# Design review: a minibinder for a DUF4387 protein

The target is a DUF4387 domain-containing protein from Sphingomonadaceae, and the sequence used may represent just one domain of it.

Target sequence: MPIRLGDLAPGLKCRNAGASWLTFDIPFSTLEDLELVIRSGAINERMIAEIYGVPFEHVSIYVYKPAVAIKVTLPRASAAGGVDESDFDGAQQFAPLLDVEIA

The site lies across a set of strands and their neighboring turns and helices. It offers aromatic surface at Y62 and Y64, a small nonpolar patch at P27 and P66 to A69, and charges at R15, D25, K65 and K71.

The starting binder had 73 residues and three helices, the first two of which faced the site.

Starting sequence: QKLTAEDFKEGIEELMELADEPFDVDDLLWFAKRSYQILAEQLKGKGDEEIKKLAKLFKKFLKKLEKLRKKQQ

In silico complex, binder last:
Amino acid sequence: MPIRLGDLAPGLKCRNAGASWLTFDIPFSTLEDLELVIRSGAINERMIAEIYGVPFEHVSIYVYKPAVAIKVTLPRASAAGGVDESDFDGAQQFAPLLDVEIA
Amino acid sequence: QKLTAEDFKEGIEELMELADEPFDVDDLLWFAKRSYQILAEQLKGKGDEEIKKLAKLFKKFLKKLEKLRKKQQ
Repeated sequence: MPIRLGDLAPGLKCRNAGASWLTFDIPFSTLEDLELVIRSGAINERMIAEIYGVPFEHVSIYVYKPAVAIKVTLPRASAAGGVDESDFDGAQQFAPLLDVEIA
Repeated sequence: QKLTAEDFKEGIEELMELADEPFDVDDLLWFAKRSYQILAEQLKGKGDEEIKKLAKLFKKFLKKLEKLRKKQQ
């Protein structure tokens, strides 16, 4: 069975970062799992940009080893102050990342 | 396998140098708290003196971040 990112990082969450940015925190249980994901190349700027429809040069991926975690940031699709009752925003924000295949 | 003292030192230095988005105070707190928990788990056994010093530094840094967060709220 293929390993999925959500299997290795079940605590994966997204949140607003200021008014303009969306961030994803991807915590792993062990350094081994973190390094496996890094070596696989499965998390990269191009795939994130394609999934979320943003320019790849605006995607930031930061590996923070002391927290055994990866942080991904990208521009928000809609402003934080907007009164939109889109029932996709919550589920679409982090759900596509859960199914990313890790080698 | 385990994070080294240098890993934690570099991590603290990175967090202290962050000023721009996408890292606001809440993000810094998340990384710092998680790092401290991991460091504390490594110290339950025998930690060396360098790691013990880093744990104290992390704790002081966390207190500063908590104060900064309260001022922004």

Every structure and outcome here was computed, and no binding was measured. In each round, a script made substitutions in the working design, the best binder so far, and the variant was compared with it. All substitutions refer to the binder.

## Round 1: L3Q and R34N

With L3Q and R34N, predicted affinity fell, and the variant could not be placed reliably on the target. Binder L3, in the opening loop, had packed against target L31, K65 and P66. Binder R34, in helix 2, had lain against target P27 and A67 while hydrogen bonding to the backbone of F28 and A67. Glutamine is more polar than leucine, and asparagine lacks arginine's reach, so either could have been responsible. Neither was kept.

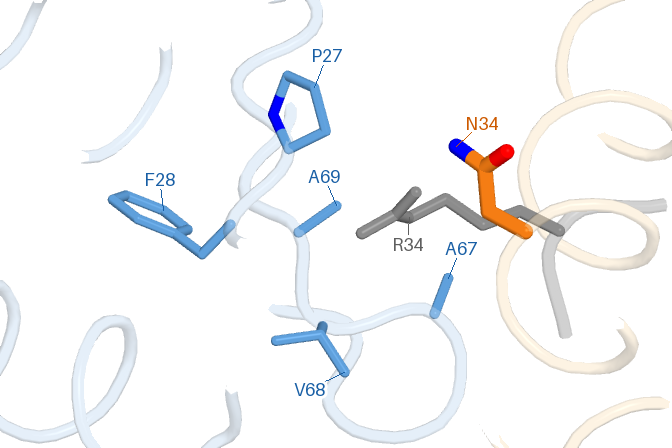
R34N near target P27, F28 and A67, with the old side chain in gray, the new one in orange and target residues in blue. These views use one predicted model apiece and draw its polar contacts as dashes; only those that persist from model to model count as bonds in the text.

## Round 2: F8M, P22K and R34Y

The combination of F8M, P22K and R34Y lowered predicted affinity and left the binding mode uncertain. Binder F8, in helix 1, had rested on target P66, and binder P22, in the following loop, on target T73. Methionine and lysine are both more flexible than the residues they replaced, while tyrosine probably could not reproduce the backbone hydrogen bonds of binder R34. The effects could not be separated, and the starting design stayed.

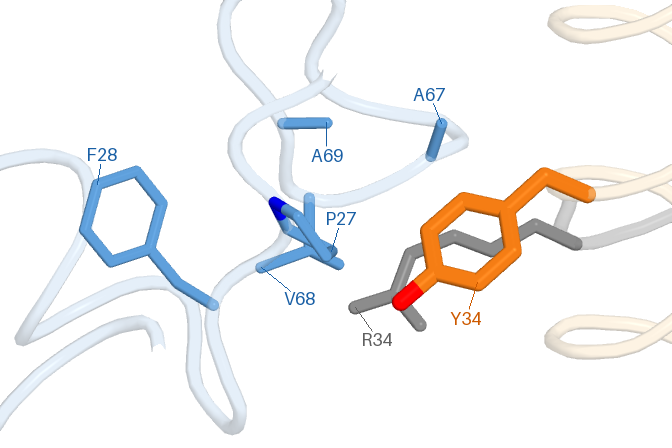
R34Y beside target P27, F28 and A67.

## Round 3: D7E, E21L and F58Y

Predicted affinity held about level after D7E, E21L and F58Y. In helix 1, binder E7 did not keep the aspartate's salt bridge to target K65, and the loop leucine gave up binder E21's hydrogen bond to target W21. Position 58, in helix 3, lost its faint contact with target Y64. Binder S35 also traded backbone hydrogen bonds to target P66 and A67 for packing on A67. These losses were either cheap or offset. The variant was set aside.

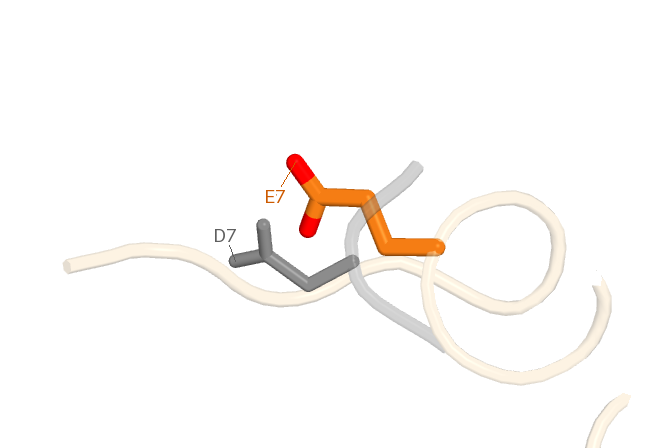
D7E with the old binder laid onto the new pose, and no target residue near enough to draw.

## Round 4: F31W and R34P

Introducing F31W and R34P into helix 2 brought predicted affinity down, and no dependable pose emerged. Binder F31 had packed against target Y64 and K71, where the larger tryptophan may have been crowded. Proline removed the arginine's hydrogen-bonding groups and also tends to disrupt a helix. Both were discarded.

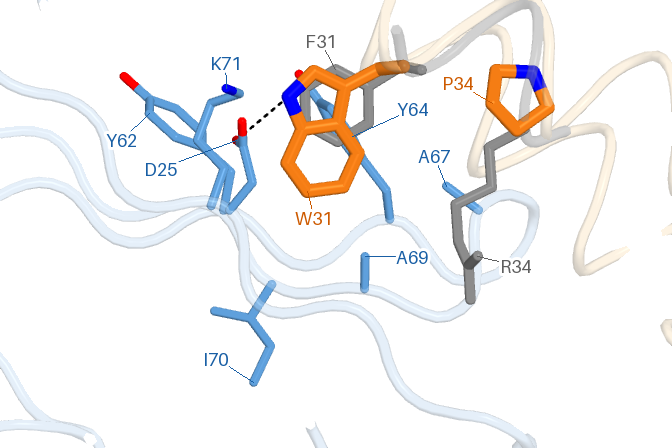
F31W and R34P, with target Y62, Y64, A67 and K71 among the residues drawn.

## Round 5: F58Y

On its own, F58Y raised predicted affinity. The binder's phenylalanine had only grazed target Y64, and the tyrosine grazed both Y64 and P66. So small a contact change hardly explains the gain, although a hydroxyl might suit a partly exposed position at the rim. The result suggested that D7E, E21L or both had masked a benefit in round 3. Y58 entered the working design.

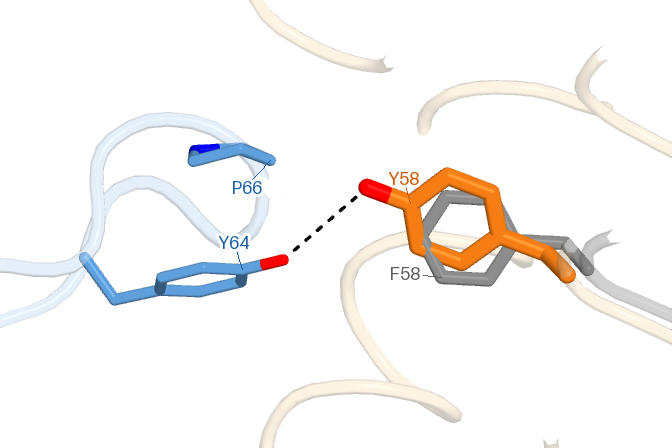
F58Y next to target Y64 and P66.

## Round 6: D26E, F31A and Y58F

Predicted affinity fell sharply with D26E, F31A and Y58F, and the complex had no trustworthy arrangement. Binder D26, in helix 2, had lightly touched target R15. Binder F31 had by then been packing on target Y62, Y64 and K71, and alanine would leave much of that surface uncovered. This was a plausible cause, but Y58F also undid the previous gain. None was retained.

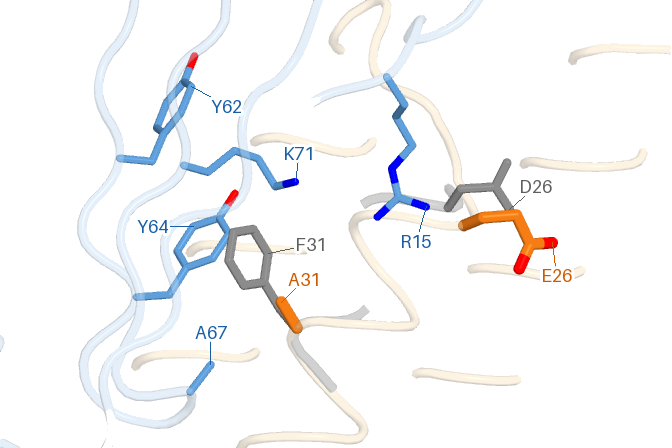
F31A and D26E with target R15, Y62, Y64 and K71.

## Round 7: D26E

Tested alone, D26E left predicted affinity essentially unchanged. Glutamate kept the negative charge and the marginal contact with target R15. Elsewhere, binder P22 gained packing on target W21 and T73, and binder F23 on Y62, while binder D7 and F8 let go of target K65 and P66. The substitution was not adopted, but its neutrality pointed to F31A and Y58F as the likelier costs in round 6.

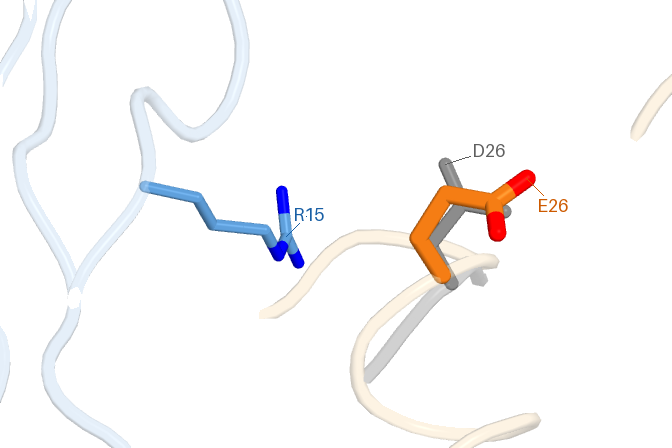
D26E beside target R15.

## Round 8: K2D, D7E and F31E

Together, K2D, D7E and F31E produced a large fall in predicted affinity, with no credible pose. Binder K2 had made no lasting contact, and D7 had paired with target K65. F31E put a charge where a ring had covered target Y62 and Y64. Despite the nearby target K71, burying a carboxylate there would probably be costly, though this round did not isolate it. The working design stood.

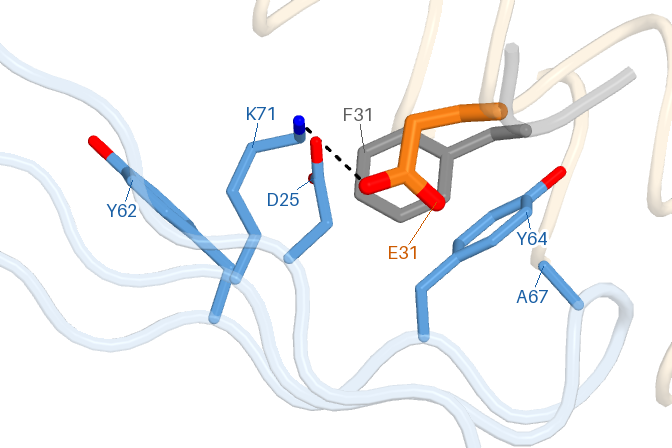
F31E among target D25, Y62, Y64 and K71.

## Round 9: F31L and R34F

When F31L was paired with R34F, predicted affinity dropped steeply and the binder's position became uncertain. Leucine preserved a nonpolar side chain for the target's tyrosines, whereas phenylalanine at 34 could donate no side-chain hydrogen bonds to the backbone of target F28 and A67. Every variant lacking binder R34 had now fared worse, although each carried other substitutions. This pair was dropped too.

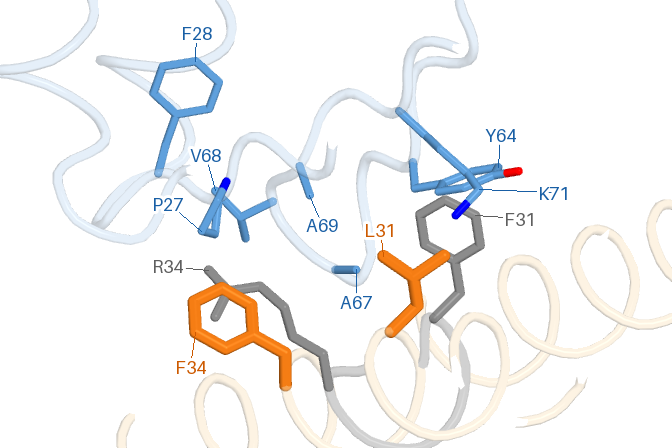
F31L and R34F near target P27, F28, Y64, A67 and K71.

## Round 10: Y58V

The single substitution Y58V reduced predicted affinity and gave no convincing docked structure. Binder Y58 had only brushed target Y64 and P66, so direct contact offers little explanation. Valine is shorter and less favorable in helices, and may have supported the binder's fold less well. Tyrosine stayed.

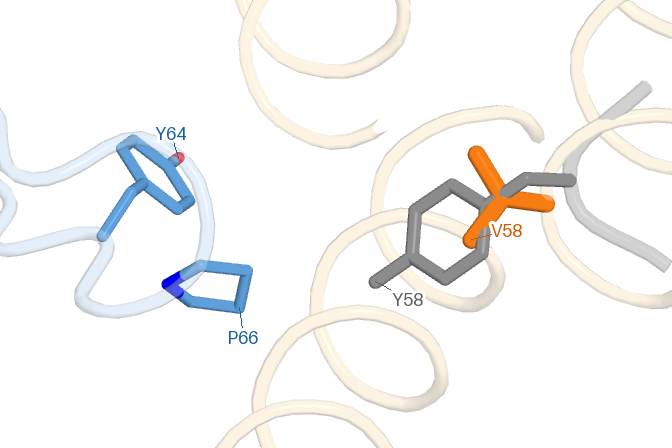
Y58V near target Y64 and P66.

## Round 11: I38S

I38S caused predicted affinity to fall. In helix 2, the isoleucine had packed on target A67 and V68, but serine only skimmed P66 and V68. Binder L3 and D7 also lost hold of target K65. New contacts, from binder I12 to target Y64 and from binder P22 to target W21 and T73, did not compensate. This patch appeared to prefer a substantial nonpolar partner, and I38 remained.

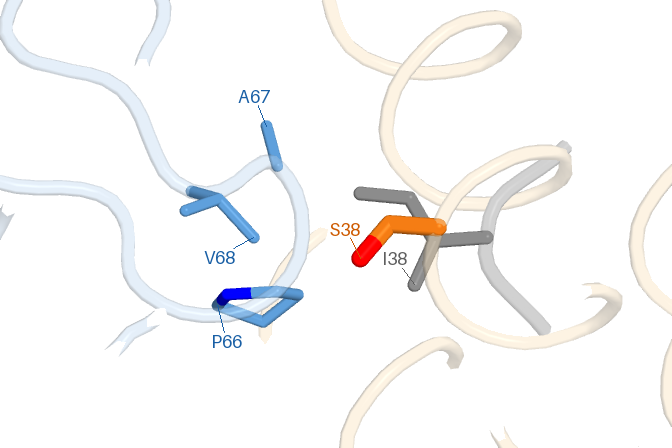
I38S against target P66, A67 and V68.

## Round 12: F23L

Predicted affinity rose with F23L, in the loop between helices 1 and 2. The phenylalanine had touched target K71 at the start but had no stable contact in the working design. Leucine packed on target Y62, as did binder E21, while binder E14 lost its hydrogen bond to that residue. The smaller side chain may have let the loop settle against the ring. L23 was carried forward.

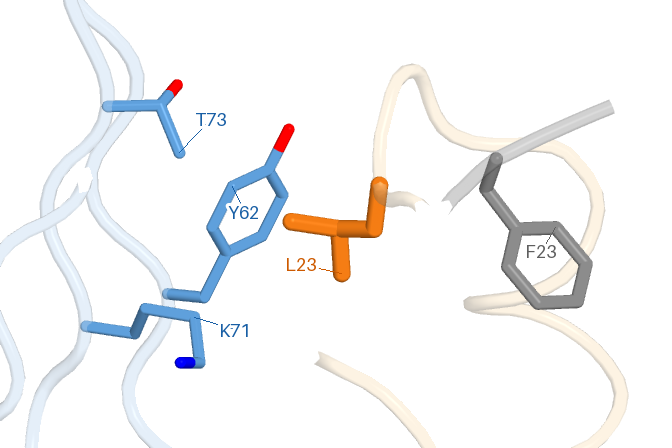
F23L with target Y62, K71 and T73.

## Round 13: L15M, F31I and S35A

A fall in predicted affinity followed L15M, F31I and S35A. Binder L15, in helix 1, had packed on target Y64, whereas methionine only grazed Y62. Isoleucine at 31 kept target Y64 and K71 but exchanged Y62 for A67. Alanine at 35 packed on target Y64, P66 and A67 without serine's hydrogen bond to the A67 backbone.

Helix 1 contacts shifted too, as binder F8 and I12 gained backbone hydrogen bonds with target Y64 while the contacts of binder D7 and F8 with target K65 and P66 disappeared. No single cause could be assigned, and the variant was not kept.

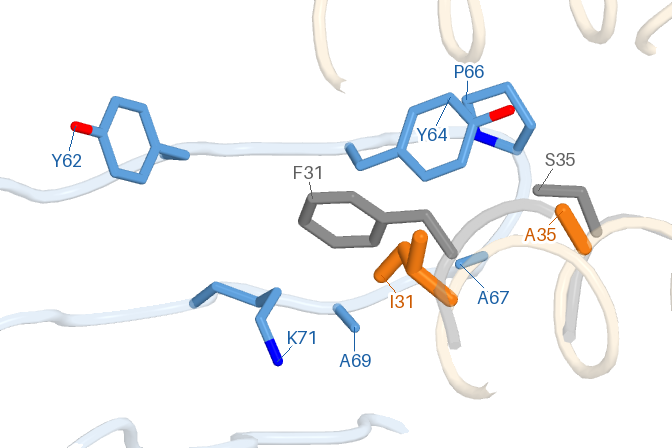
F31I and S35A facing target Y62, Y64, P66, A67 and K71.

## Round 14: D26E, F31L and L54A

With D26E, F31L and L54A, predicted affinity went up. Binder E26 still only brushed target R15, and position 54, in helix 3, stayed clear of the target. Binder L31 packed on target Y64 and K71 but no longer on Y62. Nearby, binder W30 gained packing on target K71, binder D27 hydrogen bonded to target T23, and binder I12 formed a backbone hydrogen bond with target Y64. Binder L3 and D7 lost target K65, so that salt bridge appeared dispensable.

All three were kept, with no individual credit. Since leucine was acceptable at 31 here, R34F became the likelier liability in round 9, although the backgrounds differed.

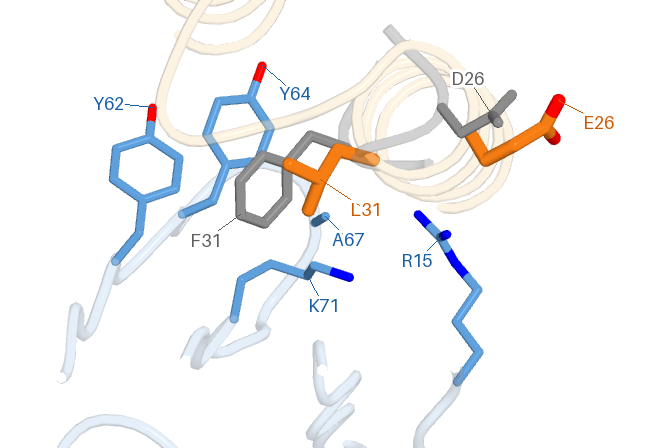
F31L and D26E alongside target R15, Y62, Y64 and K71.

## Round 15: K33E

K33E made no appreciable difference to predicted affinity. Neither side chain made a persistent target contact from this helix 2 position, which probably explains why a charge reversal was tolerated. The lysine stayed.

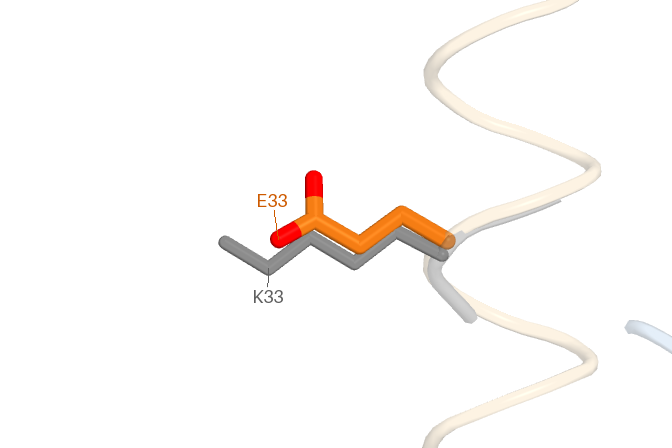
K33E, with no target residue close enough to show.

## Round 16: Q1S and K71A

Q1S and K71A, at opposite ends of the binder, lifted predicted affinity. Binder Q1 had hydrogen bonded to target E35, whereas serine lightly touched target L31. Binder position 71, in helix 3, was out of contact before and after. The contacts did not account for the gain, and both substitutions joined the working design.

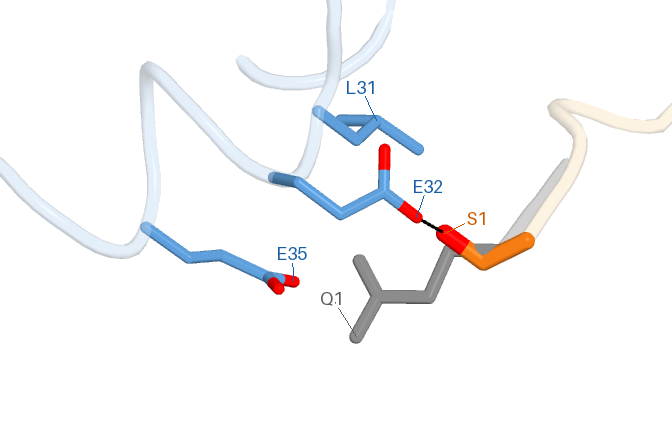
Q1S near target L31, E32 and E35.

## Round 17: L18K and Q37N

Predicted affinity stayed much the same with L18K and Q37N. In helix 1, binder K18 packed on target Y62 as leucine had, presumably through its hydrocarbon stem. Position 37, in helix 2, remained out of contact. Binder L15 gained packing on target Y62, while binder D27 lost its hydrogen bond to target T23. The pair was not taken up.

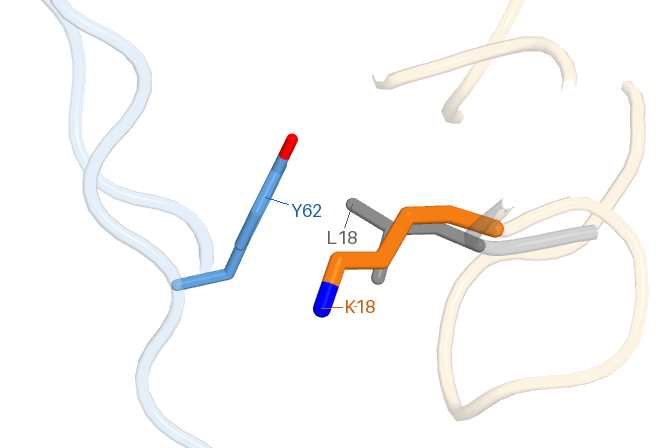
L18K against target Y62.

## Round 18: L18K and D20G

Combining L18K with D20G made predicted affinity rise. Binder K18 again packed on target Y62, and the hydrogen bond between binder D27 and target T23 again disappeared. Loop position 20 had no sustained contact as either residue. Glycine may have eased the turn after helix 1, but the difference from round 17 could also reflect keeping binder Q37. Both substitutions were kept.

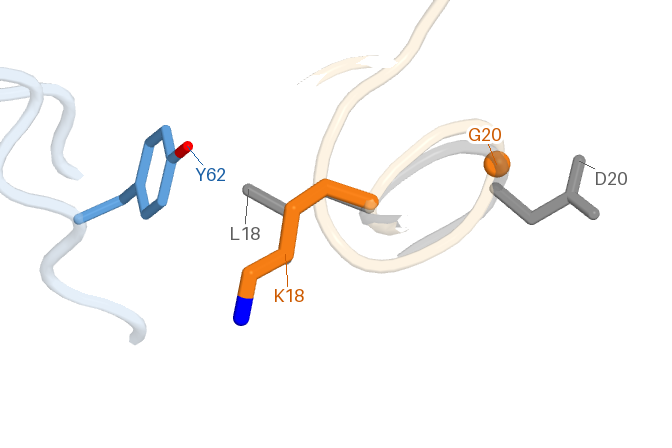
L18K and D20G, with target Y62 drawn.

## The resulting design

The round 18 variant was the best overall, with a confidently modelled interface and far higher predicted affinity than the start. It carried Q1S, L18K, D20G, F23L, D26E, F31L, L54A, F58Y and K71A.

Final sequence: SKLTAEDFKEGIEELMEKAGEPLDVEDLLWLAKRSYQILAEQLKGKGDEEIKKAAKLYKKFLKKLEKLRKAQQ

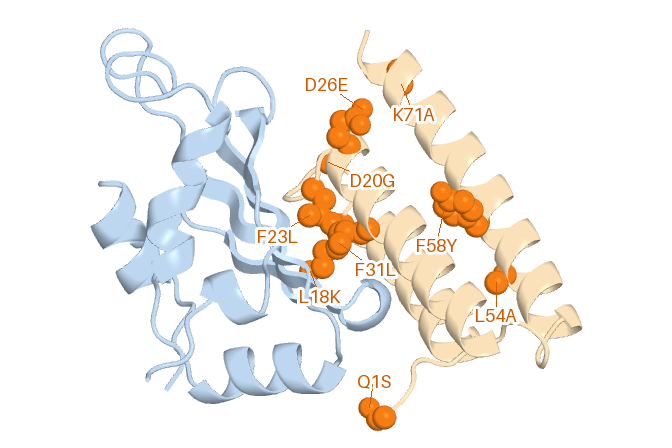
The final complex, with the target in pale blue, the binder in pale orange and side chains that differ from the start as orange spheres.

## What the target wants from a binder

The predictions favor nonpolar cover over target Y62 and Y64. In the final model, binder L15 and L31 packed on both, while L23, E14 and the lysine at 18 packed on Y62. Binder G11 and I12 made backbone hydrogen bonds with target Y64. Leucine outperformed phenylalanine at 23, and either was workable at 31. Variants with alanine, glutamate, tryptophan or isoleucine at 31 fared worse, always alongside other substitutions.

Around target P27 and P66 to A69, the predictions favor keeping binder W30, R34, S35 and I38, with L3 reaching P66 from the opening loop. Arginine at 34 supplied both packing and hydrogen bonds to the target's backbone, and no variant replacing it held a reliable pose. Position 38 preferred nonpolar bulk to serine. At the rim, binder position 58 did better with tyrosine than with phenylalanine or valine.

The models also placed acidic binder residues by the target's basic ones, with D24 pairing with target R15 and D27 with both R15 and K71, despite the like charge of target D25 nearby. These positions and W30 were never varied, so their importance rests on contacts alone. The salt bridge to target K65 appeared optional, and binder position 33 accepted either charge. The predictions chiefly argue against removing R34, putting small or charged residues at 31, and making 38 small and polar.